# Mutating a nanobody against a Fibrobacter DUF2513 protein

The nanobody covered a mostly helical surface on a DUF2513 domain-containing protein from an unclassified Fibrobacter. The site joined a stretch bearing proline, tyrosine and two aspartates to the target's C-terminal end, where charged residues lay among phenylalanine, leucines and glycines. The structures and binding outcomes here were all computed, with no affinity measurements behind them.

Target sequence: MKRDMDLIREIMQDIERTPAGEIWDGEKFAASRNRADVVYTVRLLEQHGFISECTDDTFNGIDFRGCRVDILPTGYDFLDASRNNTLWQKFKDKIKNETPAFTLKLAVELLFKMAGEGLLG

Starting nanobody: QVQLVESGGGLVQAGGSLRLSCTASGRTSSIGSVAWFRQAPGKERDRVSAITSIVDLTWYHDSVKGRFTISRDNAKNTVYLQMNSLKPEDTAVYYCAASLYHLAKPESRYQYWGQGTQVTVSS

In silico complex, binder last:
Amino acid sequence: MKRDMDLIREIMQDIERTPAGEIWDGEKFAASRNRADVVYTVRLLEQHGFISECTDDTFNGIDFRGCRVDILPTGYDFLDASRNNTLWQKFKDKIKNETPAFTLKLAVELLFKMAGEGLLG
Amino acid sequence: QVQLVESGGGLVQAGGSLRLSCTASGRTSSIGSVAWFRQAPGKERDRVSAITSIVDLTWYHDSVKGRFTISRDNAKNTVYLQMNSLKPEDTAVYYCAASLYHLAKPESRYQYWGQGTQVTVSS
Repeated sequence: MKRDMDLIREIMQDIERTPAGEIWDGEKFAASRNRADVVYTVRLLEQHGFISECTDDTFNGIDFRGCRVDILPTGYDFLDASRNNTLWQKFKDKIKNETPAFTLKLAVELLFKMAGEGLLG
Repeated sequence: QVQLVESGGGLVQAGGSLRLSCTASGRTSSIGSVAWFRQAPGKERDRVSAITSIVDLTWYHDSVKGRFTISRDNAKNTVYLQMNSLKPEDTAVYYCAASLYHLAKPESRYQYWGQGTQVTVSS
């Protein structure tokens, strides 16, 4: 399944906007979207260390856990690097023709390189 | 946890060079970035240079750009600061600091600190 960088950013920003002490409402986020894409993308973020584990398999499918999801250091790095919309569009343009072998890890490394010099300074 | 040990400080004449080393031990795989800070007497501590672990991104404060070079030797868990064309205003205690974040900017993002090493540049 092809990753959706815009969905990745939207999920991370929605988690970031969750008030302190509250649980991220992944079902509400998914209600206006393709749920399978949201679930796939959240699991991708868990696997790559952007967020703590926040999905659970149930008898009848996949459900978002009712526990607090934490944004991990790499997740915060991504939020910082992806916040500027002009840079975000340039980043997406650079990767839109990449082969299936171009991983999320490589995409994130490119984004960090494009944004990082400004963000480090 | 992570421990950082600086070395390479000392006294040098203006125009000279020094190479600072910062060797990390402990849970070093968690380090996202390393920076050098410096603090002159009566001044705030300022970030001088930084390097990330995920890409070869480096940053330099304008006051040292072109004179200082930060580099990493992953096999030795060591970050270096090569300081060339030193000036009396470079005199300070230099600190190595490490962050879990790759793109750490404010001092509060650096969780681990070395003890500091004195650099003195005589005129």

Numbering runs sequentially along each chain, without an antibody scheme. At the start, the nanobody's CDR2 loop lay against the target's C-terminal region, while CDR3 reached from there to target Pro73, Tyr76, Asp77 and Asp80. Every mutation was in the nanobody, and each mutant was built from and compared with the best design so far, called the working design.

## 1. Positions 57 and 109

Tyrosine in place of Leu57 and glycine in place of Arg109 sent computed binding sharply down. Leu57, in CDR2, had rested against target Lys113 and Gly116, while Arg109, in CDR3, had formed a salt bridge with target Asp80. The mutant could not be placed reliably, so crowding by the ring and loss of the charge were only possible explanations.

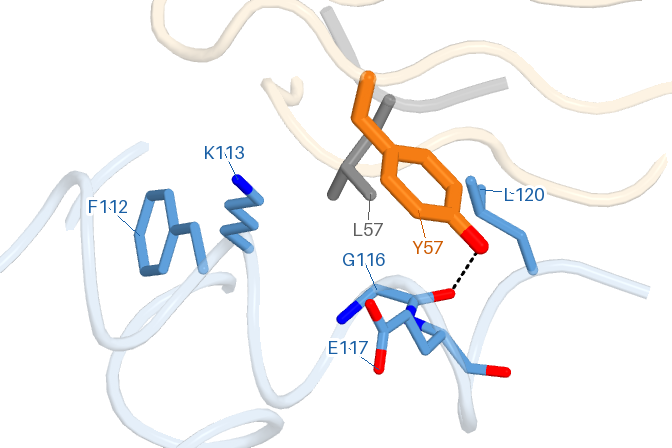
Tyrosine (orange) in place of Leu57 (gray), with target Phe112, Lys113, Gly116 and Leu120 in blue. Dashes in these pictures mark polar contacts in a single prediction; some don't hold up in repeat predictions, and the text doesn't count them.

## 2. Positions 100 and 109

Asparagine in place of Leu100, with histidine in place of Arg109, gave a large predicted loss. No dependable binding geometry emerged. Leu100 had offered a hydrophobic CDR3 surface to target Pro73, which a polar amide would probably suit less well. Histidine, shorter than arginine and mostly neutral, was also an unlikely substitute opposite target Asp80.

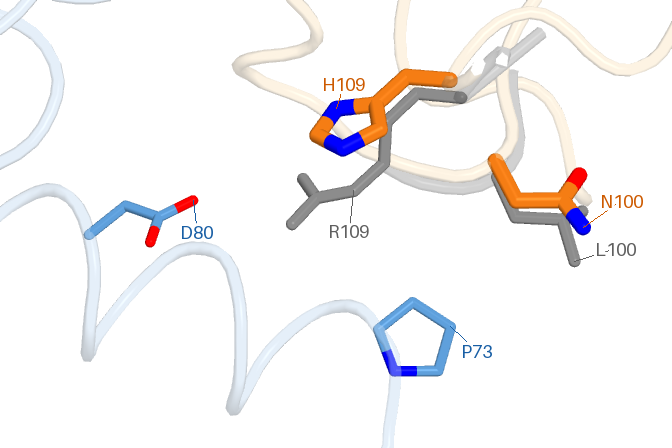
Asparagine in place of Leu100 and histidine in place of Arg109, with target Pro73 and Asp80.

## 3. Positions 57 and 103

With isoleucine in place of Leu57 and phenylalanine in place of Leu103, computed binding stayed about level. Ile57 kept the old contacts and added target Leu120. In CDR3, Phe103 retained a backbone hydrogen bond to target Asp77 and contact with Phe112, but traded target Leu120 for Leu119. These hydrophobic swaps seemed tolerated, though neither was carried forward.

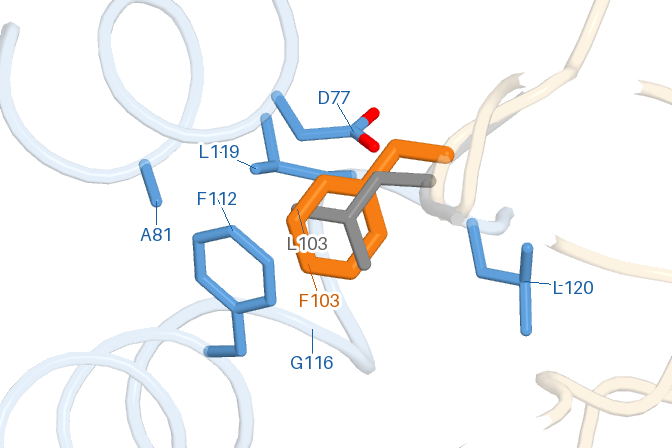
Phenylalanine in place of Leu103, with target Asp77, Phe112, Leu119 and Leu120.

## 4. Positions 55 and 102

Asparagine in place of Val55 and arginine in place of His102 made a far poorer predicted binder. Val55, in CDR2, had leaned on target Glu109. His102, in CDR3, had touched target Phe112 and hydrogen-bonded to Asp77 through both backbone and side chain. With no trustworthy structure for the mutant complex, neither mutation could be singled out.

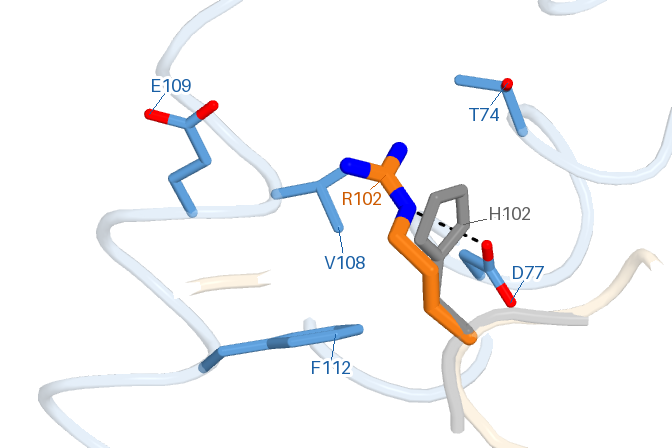
Arginine in place of His102, with target Thr74, Asp77, Glu109 and Phe112.

## 5. Positions 55, 102 and 105

Lysine in place of Val55, tyrosine in place of His102 and tryptophan in place of Lys105 left the modelled interaction much weaker. Besides altering the same two contact positions, this removed a CDR3 lysine that had bonded to the backbone of target Gly121. Three larger side chains may have been hard to accommodate, but the mutant's placement was too uncertain to tell.

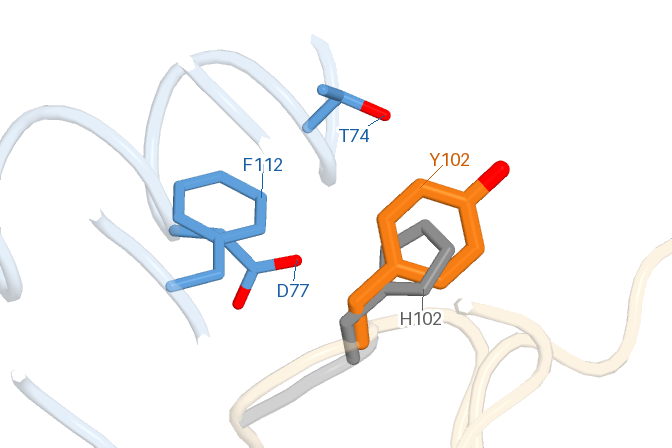
Tyrosine in place of His102, with target Thr74, Asp77 and Phe112.

## 6. Positions 34, 102 and 103

Methionine in place of Val34, arginine in place of His102 and tryptophan in place of Leu103 produced a predicted gain, and this became the working design. Arg102 kept the backbone bond to target Asp77 and the contact with Phe112, adding a salt bridge to Asp77 and a hydrogen bond to target Thr74. Trp103 bonded to the backbone of target Asp77 and spread across Asp80, Phe112, Gly116 and Leu119. Met34, in CDR1, made no consistent contact.

A positive charge beside the aspartate and a broad ring spanning both parts of the site plausibly helped, though no mutation was tested alone. The gain came despite losing the nanobody's Lys105 bond to target Gly121 and its Arg109 salt bridge. Arg102 had also appeared in mutant 4, so the accompanying mutations evidently mattered.

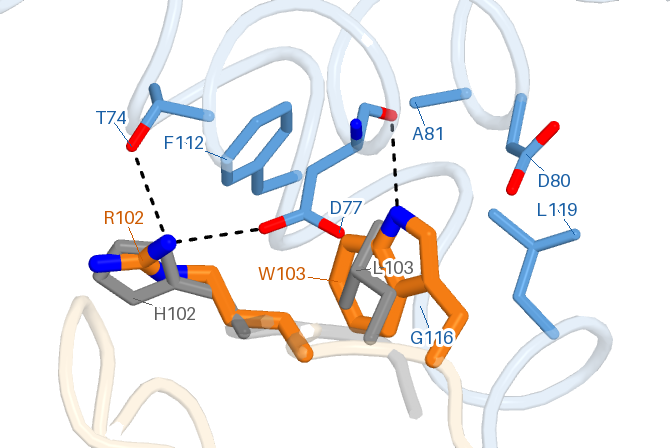
Tryptophan in place of Leu103 and arginine in place of His102, with target Thr74, Asp77, Asp80, Phe112 and Leu119.

## 7. Positions 101 and 103

Lysine in place of Tyr101 and histidine in place of Trp103 made the nanobody much less likely to bind, by the model. Tyr101, in CDR3, had lain against target Pro73 and Tyr76, and Trp103 had covered a wide patch. No convincing complex was found, perhaps because a flexible cation and a small polar ring could not replace those aromatic surfaces.

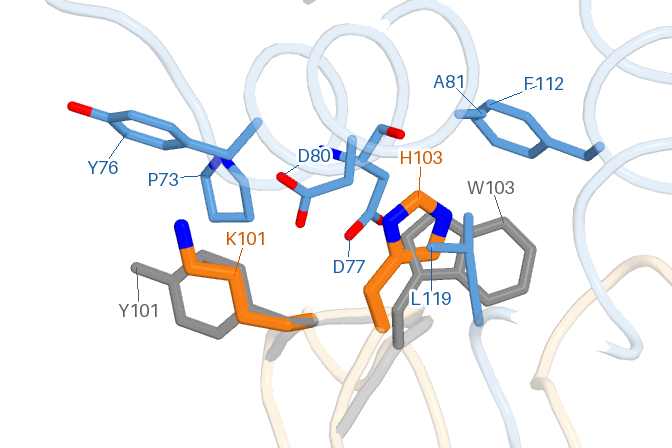
Histidine in place of Trp103 and lysine in place of Tyr101, overlaid on the working design's pose, with target Pro73, Tyr76, Asp77 and Phe112.

## 8. Positions 56 and 58

With glutamate in place of Asp56 and isoleucine in place of Thr58, computed binding went up, and both were kept. Neither residue at 56 held a steady contact, and position 58 only grazed target Leu120 before and after. The nanobody's Val55 did newly reach target Phe112. A subtle adjustment of CDR2 was possible, but the mutated residues' own contacts did not explain the gain.

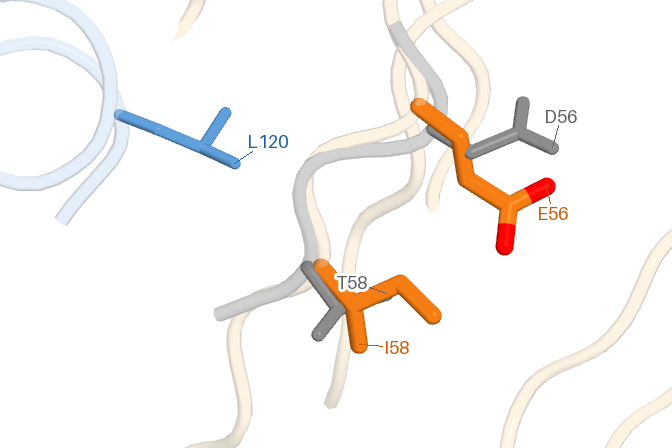
Isoleucine in place of Thr58 and glutamate in place of Asp56, with target Leu120.

## 9. Positions 100 and 102

Threonine in place of Leu100 and phenylalanine in place of Arg102 brought a predicted loss. Thr100 still met target Pro73. Phe102 preserved the backbone bond and packing, but could supply neither the salt bridge to target Asp77 nor the hydrogen bond to Thr74. Those polar interactions may have outweighed new contacts made by the nanobody's Tyr101 and Trp103, although its Val55 and Lys105 also lost some packing.

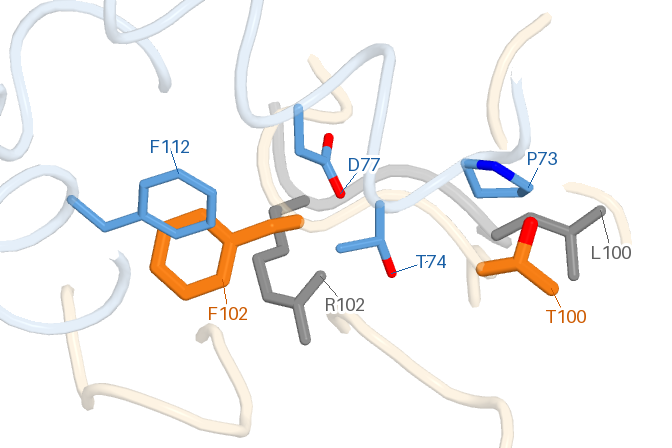
Phenylalanine in place of Arg102 and threonine in place of Leu100, with target Pro73, Thr74, Asp77 and Phe112.

## 10. Positions 57 and 100

Glutamine in place of Leu57, together with isoleucine in place of Leu100, weakened the modelled interaction. Gln57 exchanged packing against target Gly116 for a hydrogen bond to the backbone of Lys113, while Ile100 stayed on target Pro73. Elsewhere, the nanobody's Ile54 lost target Glu109, Val55 lost target Phe112, and Arg102 lost its bond to target Thr74. A new hydrogen bond, which must compete with water, apparently did not compensate.

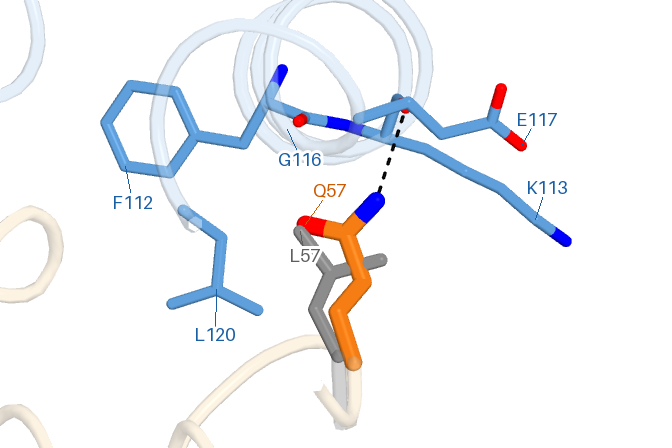
Glutamine in place of Leu57, with target Lys113, Gly116, Glu117 and Leu120.

## 11. Positions 58, 100 and 101

Valine in place of Ile58, glutamine in place of Leu100 and leucine in place of Tyr101 yielded a much poorer predicted binder. Val58 still skimmed target Leu120 and Gln100 still touched target Pro73. Leu101 reached Pro73 but no longer target Tyr76, suggesting that the aromatic ring had been useful there. The nanobody's Ile54, Val55 and Arg102 also suffered the same losses as in mutant 10.

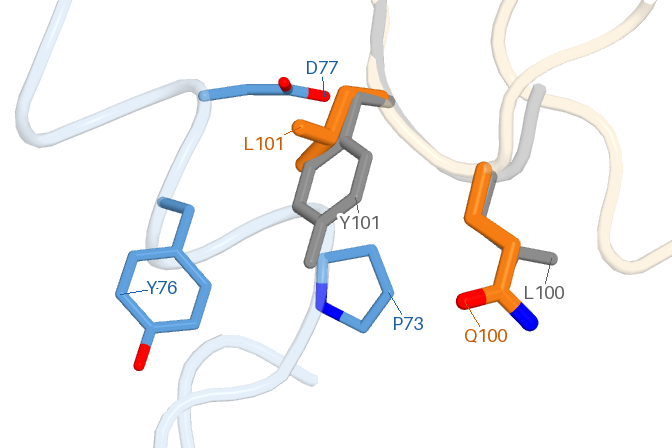
Leucine in place of Tyr101 and glutamine in place of Leu100, with target Pro73, Tyr76 and Asp77.

## 12. Positions 102, 103 and 111

With methionine in place of Arg102, leucine in place of Trp103 and aspartate in place of Gln111, computed binding went down. Neutral Met102 gave up the salt bridge to target Asp77 and the bond to Thr74, and the smaller Leu103 no longer covered target Asp80, Phe112 or Gly116. CDR3 position 111 had no lasting contact either way. Both Met102 and Leu103 made backbone bonds to target Asp77, which suggested that those bonds could not stand in for the side chains.

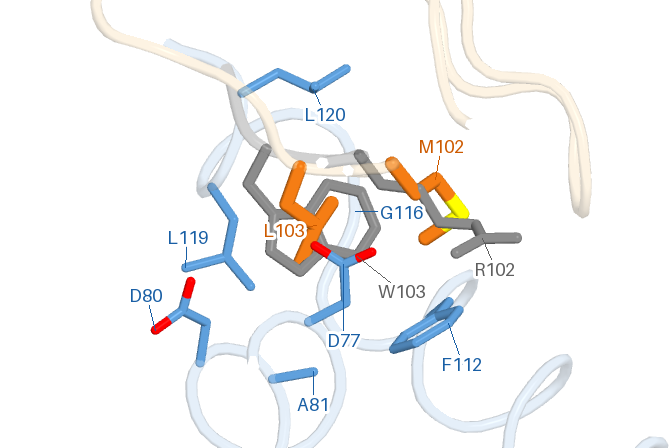
Leucine in place of Trp103 and methionine in place of Arg102, with target Asp77, Asp80, Phe112 and Leu119.

## 13. Position 55

Histidine in place of Val55, on its own, caused a large predicted loss. Valine had nestled against target Glu109, Phe112 and Lys113, whereas histidine touched only Glu109, forming a hydrogen bond. The nanobody's Arg102 switched its salt bridge from target Asp77 to Glu109 and let go of Thr74. The bulkier, polar ring seemed to disturb the wider interface, and added polar contacts from the nanobody's Lys105 and Arg109 did not rescue it.

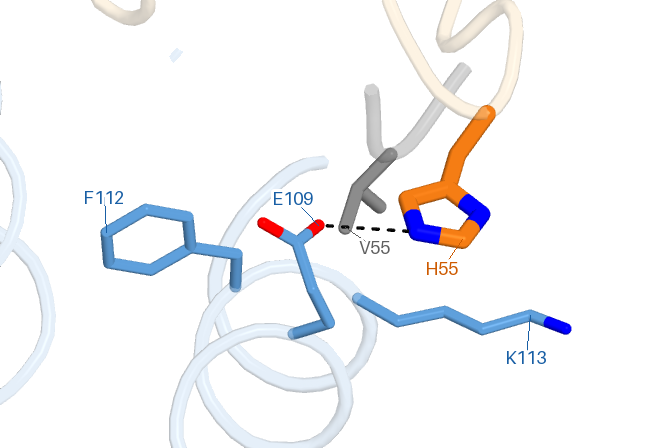
Histidine in place of Val55, with target Glu109, Phe112 and Lys113.

## 14. Position 55

Proline in place of Val55 made the modelled interaction stronger and joined the working design. Pro55 kept the contacts with target Glu109, Phe112 and Lys113, and the nanobody's Leu57 regained its contact with Lys113. Proline is compact and nonpolar like valine, but it also restricts the backbone, so it may have held CDR2 in a suitable shape.

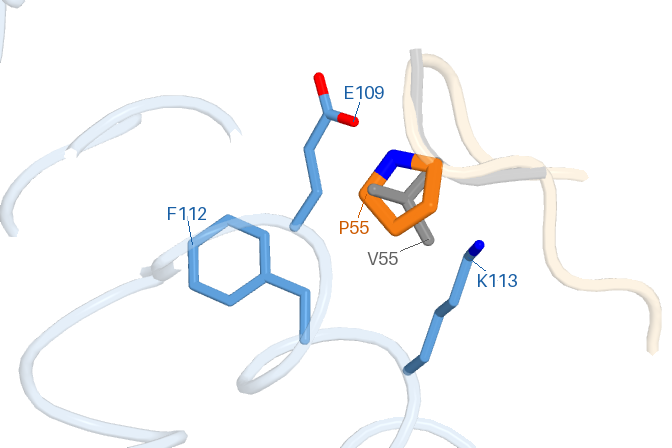
Proline in place of Val55, with target Glu109, Phe112 and Lys113.

## 15. Positions 57 and 101

Threonine in place of Leu57 and valine in place of Tyr101 left the mutant less likely to bind, by the model. Thr57 kept target Gly116 but swapped Lys113 for Leu120, and the nanobody's Ile54 and Pro55 also shed contacts. Val101 held target Pro73 and missed Tyr76, as leucine had. Both replacements may simply have been too short.

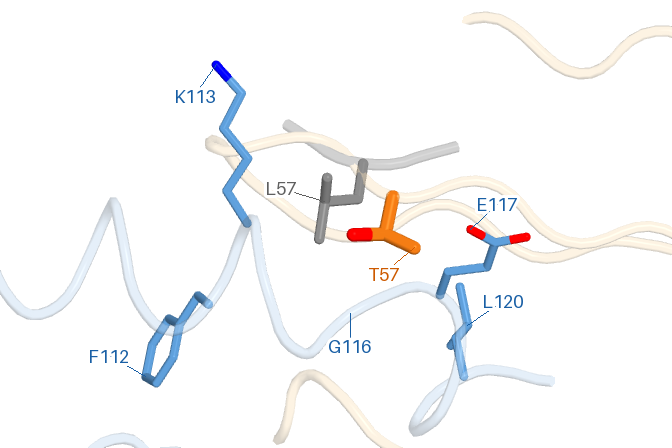
Threonine in place of Leu57, with target Lys113, Gly116 and Leu120.

## 16. Positions 50, 58 and 101

Proline in place of Ala50, leucine in place of Ile58 and serine in place of Tyr101 drove computed binding far down. The two CDR2 residues had only brushed target Leu120, whereas Tyr101 had covered target Pro73 and Tyr76. Losing that ring or straining the backbone with proline could have been responsible, but there was no reliable complex to inspect.

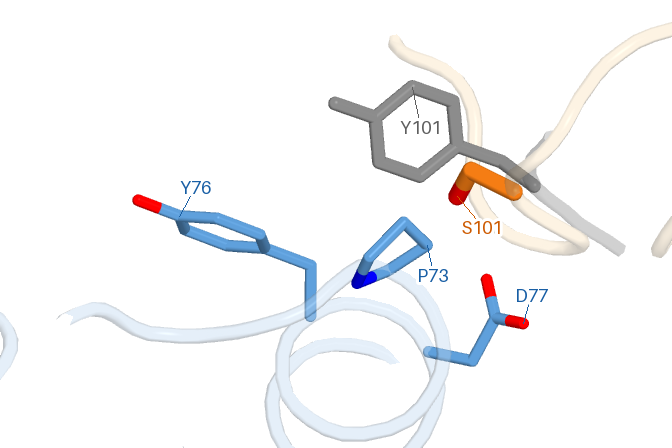
Serine in place of Tyr101, overlaid on the working design's pose, with target Pro73, Tyr76 and Asp77.

## The resulting design and the target's preferences

Mutant 14 was the best overall and a far better predicted binder than the start. It carried Met34, Pro55, Glu56, Ile58, Arg102 and Trp103.

Final nanobody: QVQLVESGGGLVQAGGSLRLSCTASGRTSSIGSMAWFRQAPGKERDRVSAITSIPELIWYHDSVKGRFTISRDNAKNTVYLQMNSLKPEDTAVYYCAASLYRWAKPESRYQYWGQGTQVTVSS

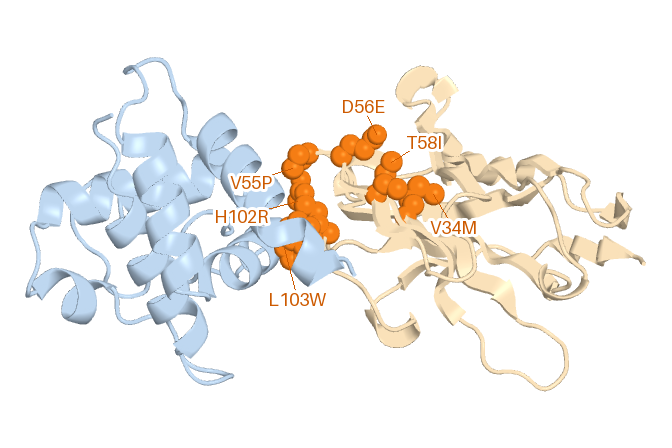
The final complex, with the target pale blue, the nanobody pale orange and side chains that differ from the start as orange spheres.

In CDR3, the predictions favored leucine at 100 against target Pro73, an aromatic tyrosine at 101 reaching target Tyr76, a positive arginine at 102 pairing with target Asp77, and a broad tryptophan at 103 extending to target Phe112 and Leu119. In CDR2, they favored a compact nonpolar residue at 55, with proline the best tried, and an aliphatic one at 57 over target Lys113 and Gly116. The nanobody's Arg47, Thr52 and Trp59, never varied, held the target's C-terminal end alongside Lys105. Met34, Glu56 and Ile58 accompanied gains without a clear contact role.

The predictions argued against bulky or polar residues at 55, polar ones at 57 or 100, shrinking Tyr101 or Trp103, and removing the charge at 102. Both mutants lacking the nanobody's Arg109 also fared badly, although its salt bridge appeared dispensable. Only position 55 was tested alone, so the other preferences remained inferences from combined mutations.